# Designing a minibinder against a PadR family regulator

The target was a PadR family transcriptional regulator from Chloroflexota, possibly a single domain of it: MKLSDTQQHVLLALVRGATLKAHRYLDGAKSYKLHLLDGAVETISSSTMDALKDKGLIDSNKKFPAATYLLTEQGRKVAESLDSGPIRPLSAKNYG

The starting design was a 91-residue minibinder: QSLKELVKEKAKDDEEYDYKMEPVAYYLFAKYMLEKGLEPTFENIKKFFKETFGYDDEDAEVGANFILQYLSLYENVEELMKEIVEDFENQ

Computed backbone of the complex, before any changes:
């Protein structure tokens, strides 16, 4: 399974205990916010969310108009495999 | 089986859930207010979400703000709520 750097970042954050929230607004727009354990909040694009959903790696707890996205069984396995990499991180990306 | 449970079971993804649940939420909200004789204040709408959907305080606040923004588009909120209930129940 091929994952972008951003998709890997979201999966790693979720397996490490981050919270992924979705809010629907009256005009039909949606925002996706990744709340990291250190208090940082990152906006996640709809294209990243769609890719993770289409791959069956995350799913909604189905709440209106605010939902939480959780790792699926498969998403947890993929995220755990990413998290079990080298002891020293080799990331070229800052995780906030 | 309740309307909210039926939508949850039938929706294939979060977009379909939101689309189908929005009119159901308006109906259940309007019915709740009218049957209890309540004004649709922020606190009363939070209570509606907590009692009807089992939401925690944070999710109920988001829901209450969503409903208040919807109501702000209309001049006569009581008439709106009556129309929502009437239209939904006569389908």

The site on the target comprised strand residues Lys21, His23, Arg24, Tyr25, His35, Ala66 and Tyr69, and loop residues Leu26, Lys62, Lys63, Phe64 and Pro65. The binder faced it mainly with helices 2 and 4 and nearby loops.

All structures and outcomes here were computed, and none came from an assay. Each round mutated the best binder so far, called the parent sequence. Residues belong to the binder unless assigned to the target.

## Round 1: Glu22Leu

With Glu22Leu, recognition of the target was predicted to deteriorate sharply. In helix 2, Glu22 had formed a salt bridge with target Arg24 and rested against target Phe64. The variant could not be placed reliably, perhaps because leucine offered no charge to complement the arginine. The parent sequence was kept.

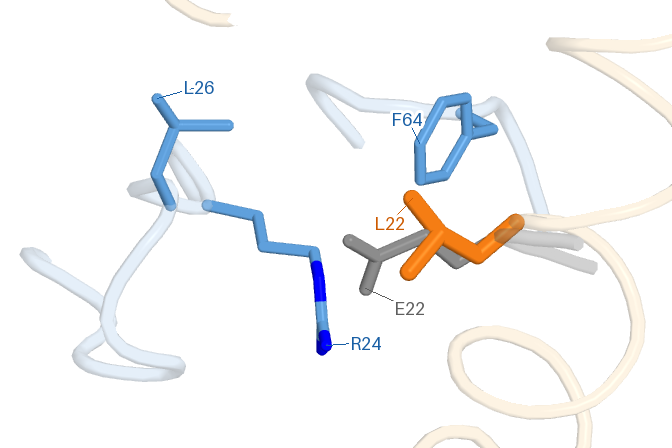
Glu22Leu near target Arg24, Leu26 and Phe64, with the old side chain gray, the new one orange and target residues blue. These views use one predicted model apiece and draw its polar contacts as dashes; the text counts only contacts that most of the models share.

## Round 2: Lys4Leu/Phe66Tyr

For Lys4Leu/Phe66Tyr, the computed call was better, and both mutations were carried forward. Position 4, in helix 1, made no lasting target contact with either side chain. In helix 4, Tyr66 kept the phenylalanine's contacts with target Arg24, Tyr25, Leu26, Phe64 and Pro65 and added a hydrogen bond to that arginine. Elsewhere, Glu58 replaced Asp59 as the salt-bridge partner of target Lys21. The new hydroxyl may have helped, but neither mutation was tested alone.

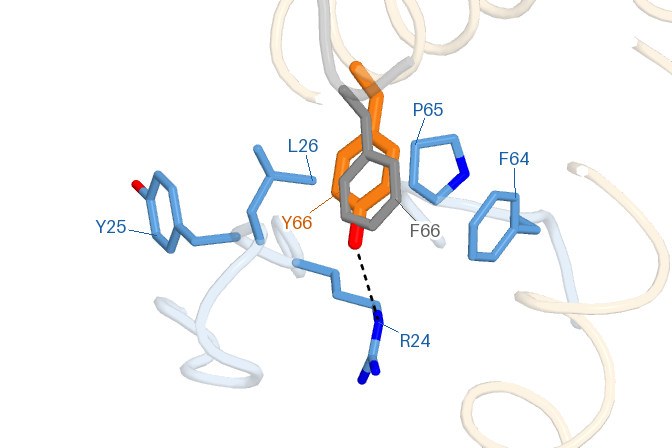
Phe66Tyr with target Arg24, Tyr25, Leu26, Phe64 and Pro65.

## Round 3: Asp14Leu

After Asp14Leu, the modelled interface was plausibly far more stable, and this variant became the parent sequence. The loop aspartate had made a salt bridge with target Lys53 and a hydrogen bond to target Tyr69. Leucine gave these up and lay against target Lys62.

Meanwhile, Phe49 reached target Pro65, the Phe53 backbone hydrogen-bonded to target Lys63, and Tyr55 bonded to the backbone of target Ala66. Removing the charge apparently let the binder settle better against this stretch of the target.

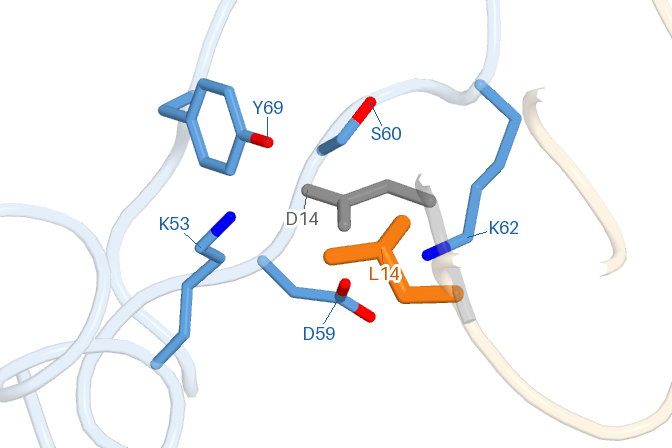
Asp14Leu with target Lys53, Lys62 and Tyr69.

## Round 4: Phe53Ile/Gln69Glu

The Phe53Ile/Gln69Glu variant was predicted to engage the target much less strongly than the parent sequence, and was dropped. Phe53, in helix 3, had lain along target Lys63, while Gln69, in helix 4, had touched target Leu26. No dependable binding mode emerged. Either a β-branched residue in the helix or a charge beside the target leucine could have been responsible.

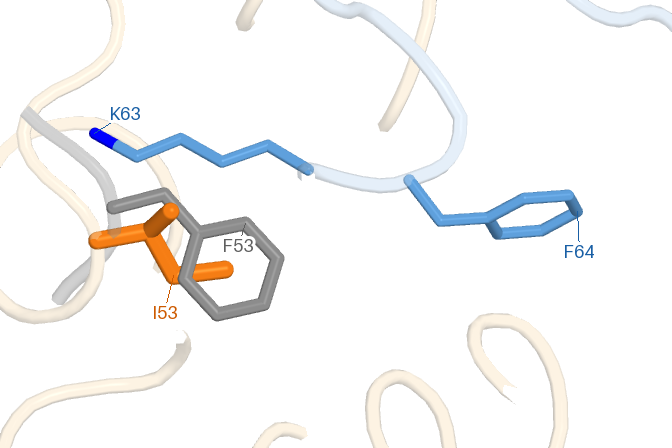
Phe53Ile near target Lys63 and Phe64, with the variant laid onto the earlier design's pose.

## Round 5: Val62His

Recognition of the target was expected to fall steeply with Val62His, which was rejected. Val62, in helix 4, had fitted against target His23, and the variant had no trustworthy placement. A larger, more polar ring probably did not suit the space that valine filled.

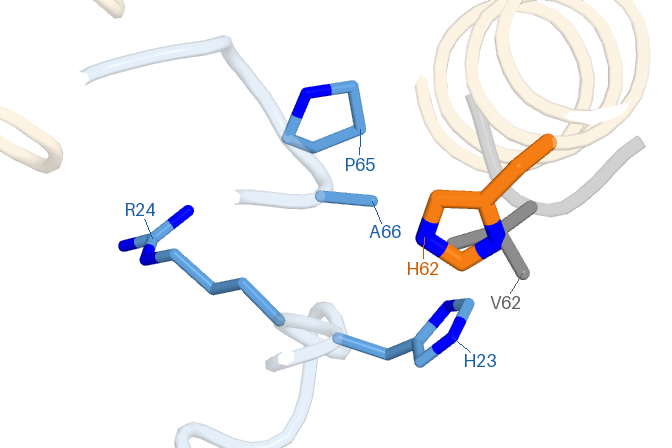
Val62His with target His23, Arg24, Pro65 and Ala66.

## Round 6: Ala25Met

For Ala25Met, the computed call was worse, so the parent sequence stood. From helix 2, alanine had only grazed target Phe64, whereas methionine made full contact. However, the contacts that Phe49, Phe53 and Tyr55 had gained in round 3 disappeared, and Leu14 met target Ser60 and Ala67. In this background, better local packing seemed to cost the fit elsewhere.

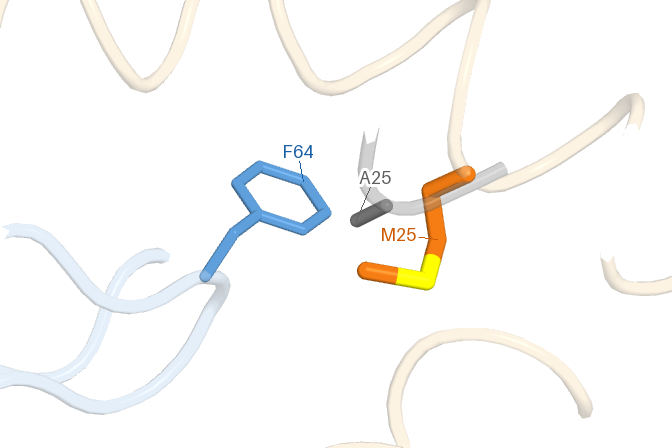
Ala25Met beside target Phe64.

## Round 7: Phe53Leu/Tyr66Arg

After Phe53Leu/Tyr66Arg, the modelled interface was plausibly far less stable, and the pair was discarded. The variant's placement was uncertain. It lacked both the ring that had lain along target Lys63 and the one that had spanned target Arg24 to Leu26, Phe64 and Pro65. Arg66 may also have been repelled by target Arg24, although the mutations were not separated.

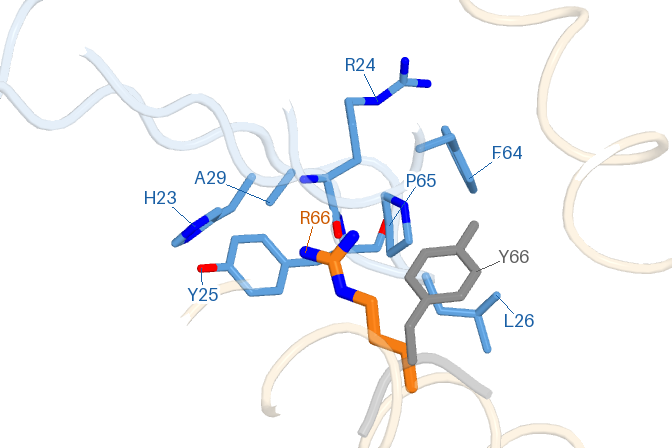
Tyr66Arg near target Arg24, Tyr25, Leu26, Phe64 and Pro65, with the variant laid onto the earlier design's pose.

## Round 8: Lys10Gly/Leu14Asp

The Lys10Gly/Leu14Asp variant was predicted to bind much more weakly than the parent sequence, and was not kept. Position 10, in helix 1, had no persistent target contact before or after. Asp14 formed salt bridges with target Lys30 and Lys53 and a hydrogen bond to target Tyr69, but the round 3 gains at Phe49, Phe53 and Tyr55 vanished. This fitted the earlier evidence against aspartate, though glycine may also have loosened the helix.

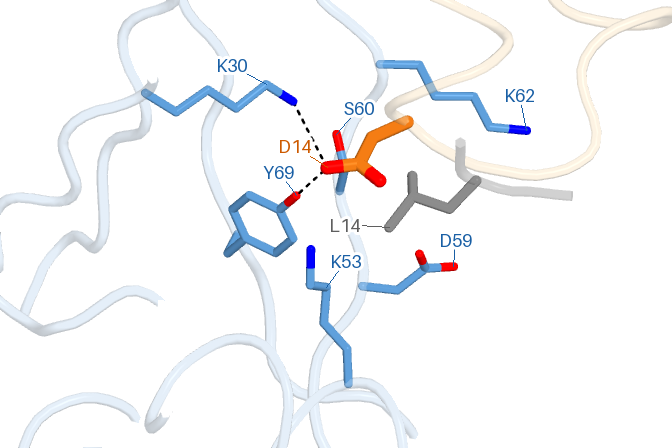
Leu14Asp with target Lys30, Lys53, Ser60 and Tyr69.

## Round 9: Leu14Phe/Phe53His

With Leu14Phe/Phe53His, predicted recognition continued essentially unaltered, and the parent sequence was retained. Phe14 left target Lys62 and only brushed target Lys30. His53 preserved both the packing and the backbone hydrogen bond with target Lys63. Unless opposing effects cancelled, position 14 did not need leucine's particular contact, and position 53 accepted another flat ring.

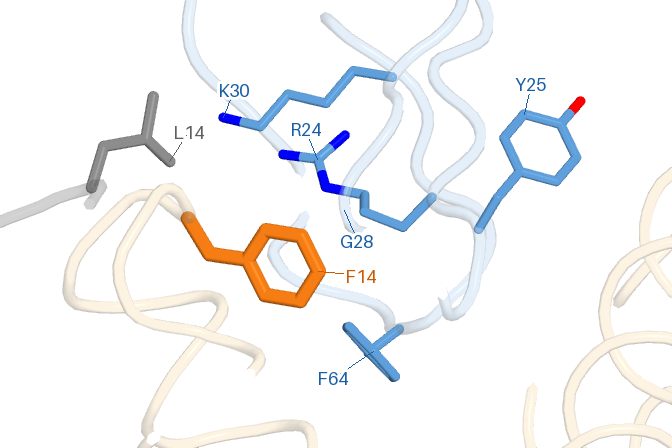
Leu14Phe near target Arg24, Lys30 and Phe64, with the old binder laid onto the new pose.

## Round 10: Glu22Tyr/Gln69Glu

For Glu22Tyr/Gln69Glu, the computed call was much worse, and neither mutation was kept. Glu22 had rested against target Phe64, by now without its salt bridge, and Gln69 against target Leu26. The variant found no convincing position on the target. Losing Glu22 echoed round 1 and introducing Glu69 echoed round 4, so either could have been at fault.

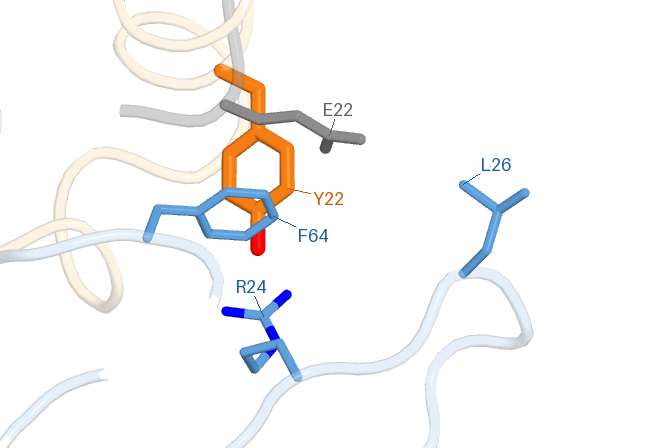
Glu22Tyr near target Arg24, Leu26 and Phe64, with the variant laid onto the earlier design's pose.

## Round 11: Leu14Lys

After Leu14Lys, the modelled interface was plausibly much less stable, and the mutation was rejected. The binder shifted. Lys14 left target Lys62 for target Ala22, Ser60, Ala67 and Tyr69, and hydrogen-bonded to the backbone of target Lys63 and Pro65. The round 3 gains were again lost. Either charge at position 14 thus appeared to draw the binder into a poorer arrangement.

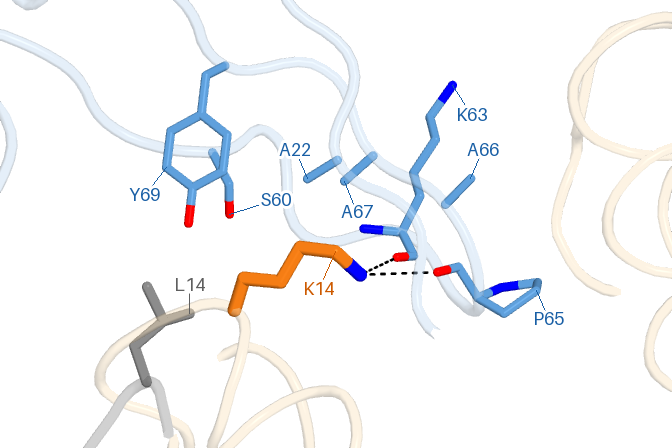
Leu14Lys with target Ala22, Ser60, Lys63, Pro65, Ala67 and Tyr69, with the old binder laid onto the new pose.

## Round 12: Leu14Asp/Gln69Ile

The Leu14Asp/Gln69Ile variant was predicted to engage the target far less strongly than the parent sequence, and was set aside. Ile69 touched target Leu26, as glutamine had. Asp14 returned to target Lys53 and Tyr69, while Phe49, Phe53 and Tyr55 forfeited their round 3 contacts. Aspartate was the likelier cause, leaving the effect of isoleucine unresolved.

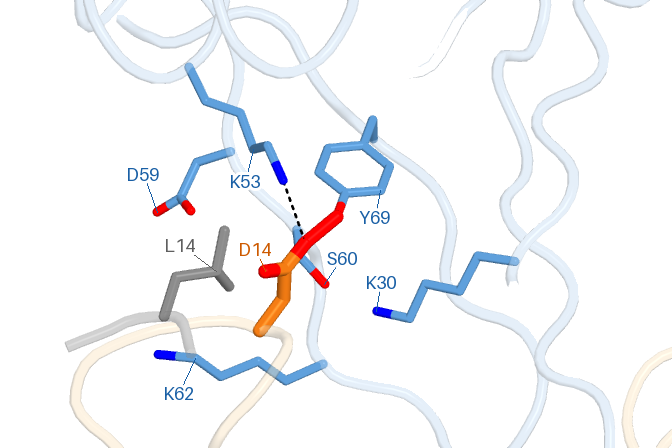
Leu14Asp with target Lys53, Lys62 and Tyr69.

## Round 13: Tyr66Phe/Tyr70Val

Recognition of the target was expected to deteriorate with Tyr66Phe/Tyr70Val, so the parent sequence stayed. Phe66 covered the same target residues as tyrosine. Further along helix 4, Val70 only skimmed target Leu26, like Tyr70 before it, and Gln69 lost contact with that leucine. The missing hydroxyl at position 66 or valine's low helix propensity may have mattered, but the contacts did not settle it.

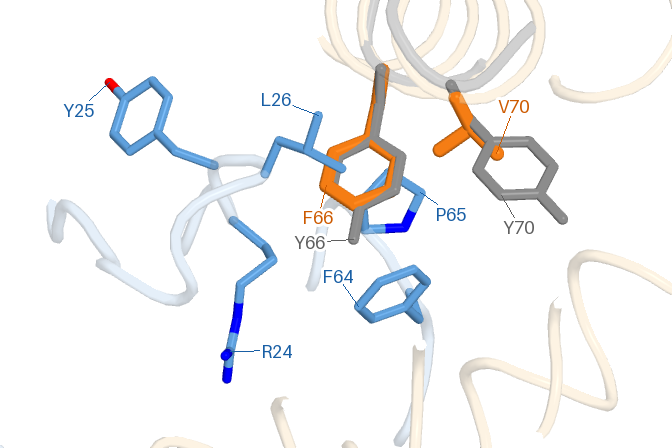
Tyr66Phe/Tyr70Val with target Arg24, Tyr25, Leu26, Phe64 and Pro65.

## Round 14: Ala25Met/Tyr70Leu

For Ala25Met/Tyr70Leu, the computed call was better, and both mutations entered the parent sequence. Met25 reached target Phe64 and Pro65, and Leu70 sat firmly against target Leu26, where the old side chains had made only marginal contact. This time the round 3 gains survived. Because Ala25Met alone had been unfavorable, Leu70 either supplied the benefit or allowed methionine to fit. Tyr70Leu was not tested alone.

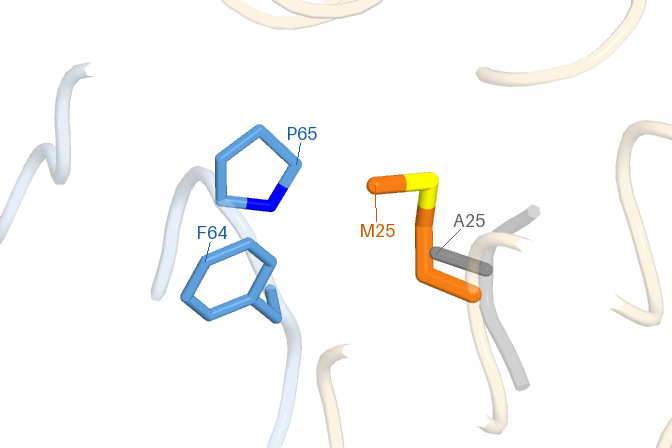
Ala25Met with target Phe64 and Pro65.

## Round 15: Glu58Leu

After Glu58Leu, the modelled interface was plausibly far less stable, and glutamate was retained. In helix 4, Glu58 had paired with target Lys21 and leaned against target His23. The leucine variant could not be positioned with confidence, suggesting that this polar patch needed the opposing charge.

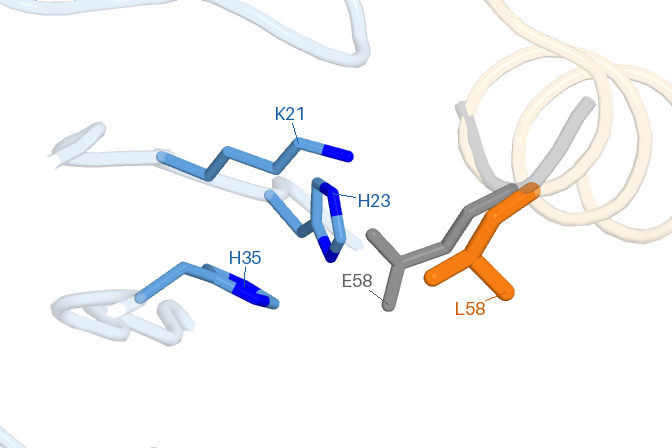
Glu58Leu near target Lys21, His23 and His35, with the variant laid onto the earlier design's pose.

## Round 16: Asp18Ala

The Asp18Ala variant was predicted to bind much less strongly than the parent sequence, and was discarded. In the parent, Asp18 of helix 2 formed a salt bridge with target Arg24. Alanine touched that arginine and target Phe64, while Phe53 lost its packing against target Lys63. A methyl group was presumably a poor substitute for the ion pair.

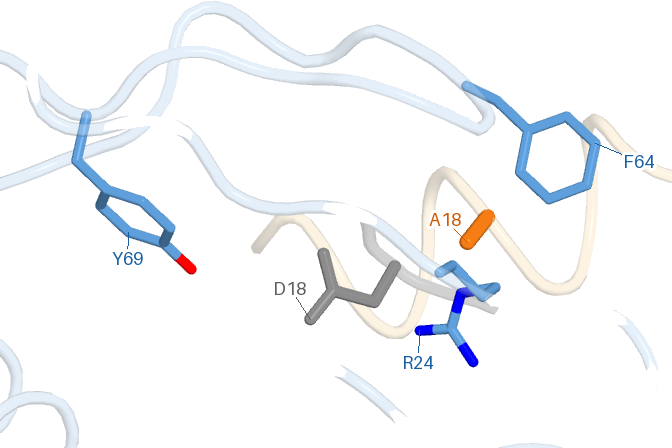
Asp18Ala with target Arg24, Phe64 and Tyr69.

## The resulting design

The best design came from round 14 and carried Lys4Leu/Asp14Leu/Ala25Met/Phe66Tyr/Tyr70Leu. It was predicted to bind far better than the starting design, with a confidently modelled interface.

Its sequence was: QSLLELVKEKAKDLEEYDYKMEPVMYYLFAKYMLEKGLEPTFENIKKFFKETFGYDDEDAEVGANYILQLLSLYENVEELMKEIVEDFENQ

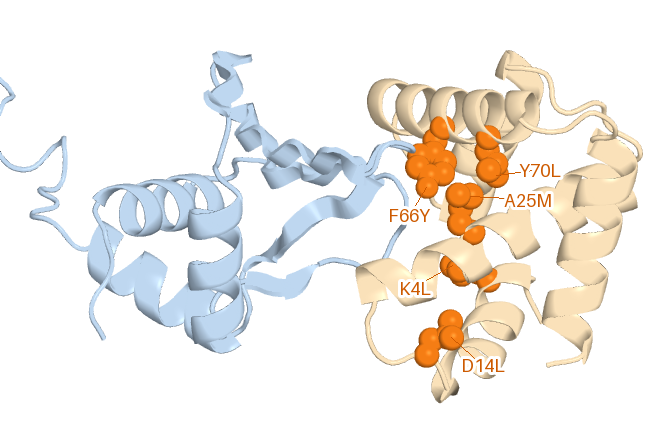
The final complex, with the target pale blue, the binder pale orange and side chains that differ from the start as orange spheres.

## What the target wants from a binder

The predictions favored hydrophobic cover for target Leu26, Phe64 and Pro65. An aromatic ring at position 66, tyrosine in the best design, spanned these residues, supported by Phe49 and by Met25 together with Leu70. Compact Val62 suited target His23. A flat ring at position 53 lay along target Lys63, while Tyr55 hydrogen-bonded to the backbone of target Phe64 and Ala66.

Around this core, the predictions favored acidic side chains: Asp18 for target Arg24, and Glu58, alongside Asp56 and Asp59, for target Lys21. Glu22 was also worth keeping, even without a persistent salt bridge. Position 14 did best with a hydrophobic residue.

The predictions argued against either charge at position 14, nonpolar replacements at 18, 22 and 58, histidine at 62, and Met25 without Leu70. Arg66, Glu69 and aliphatic residues at 53 were also suspect, although each was tested only alongside another mutation.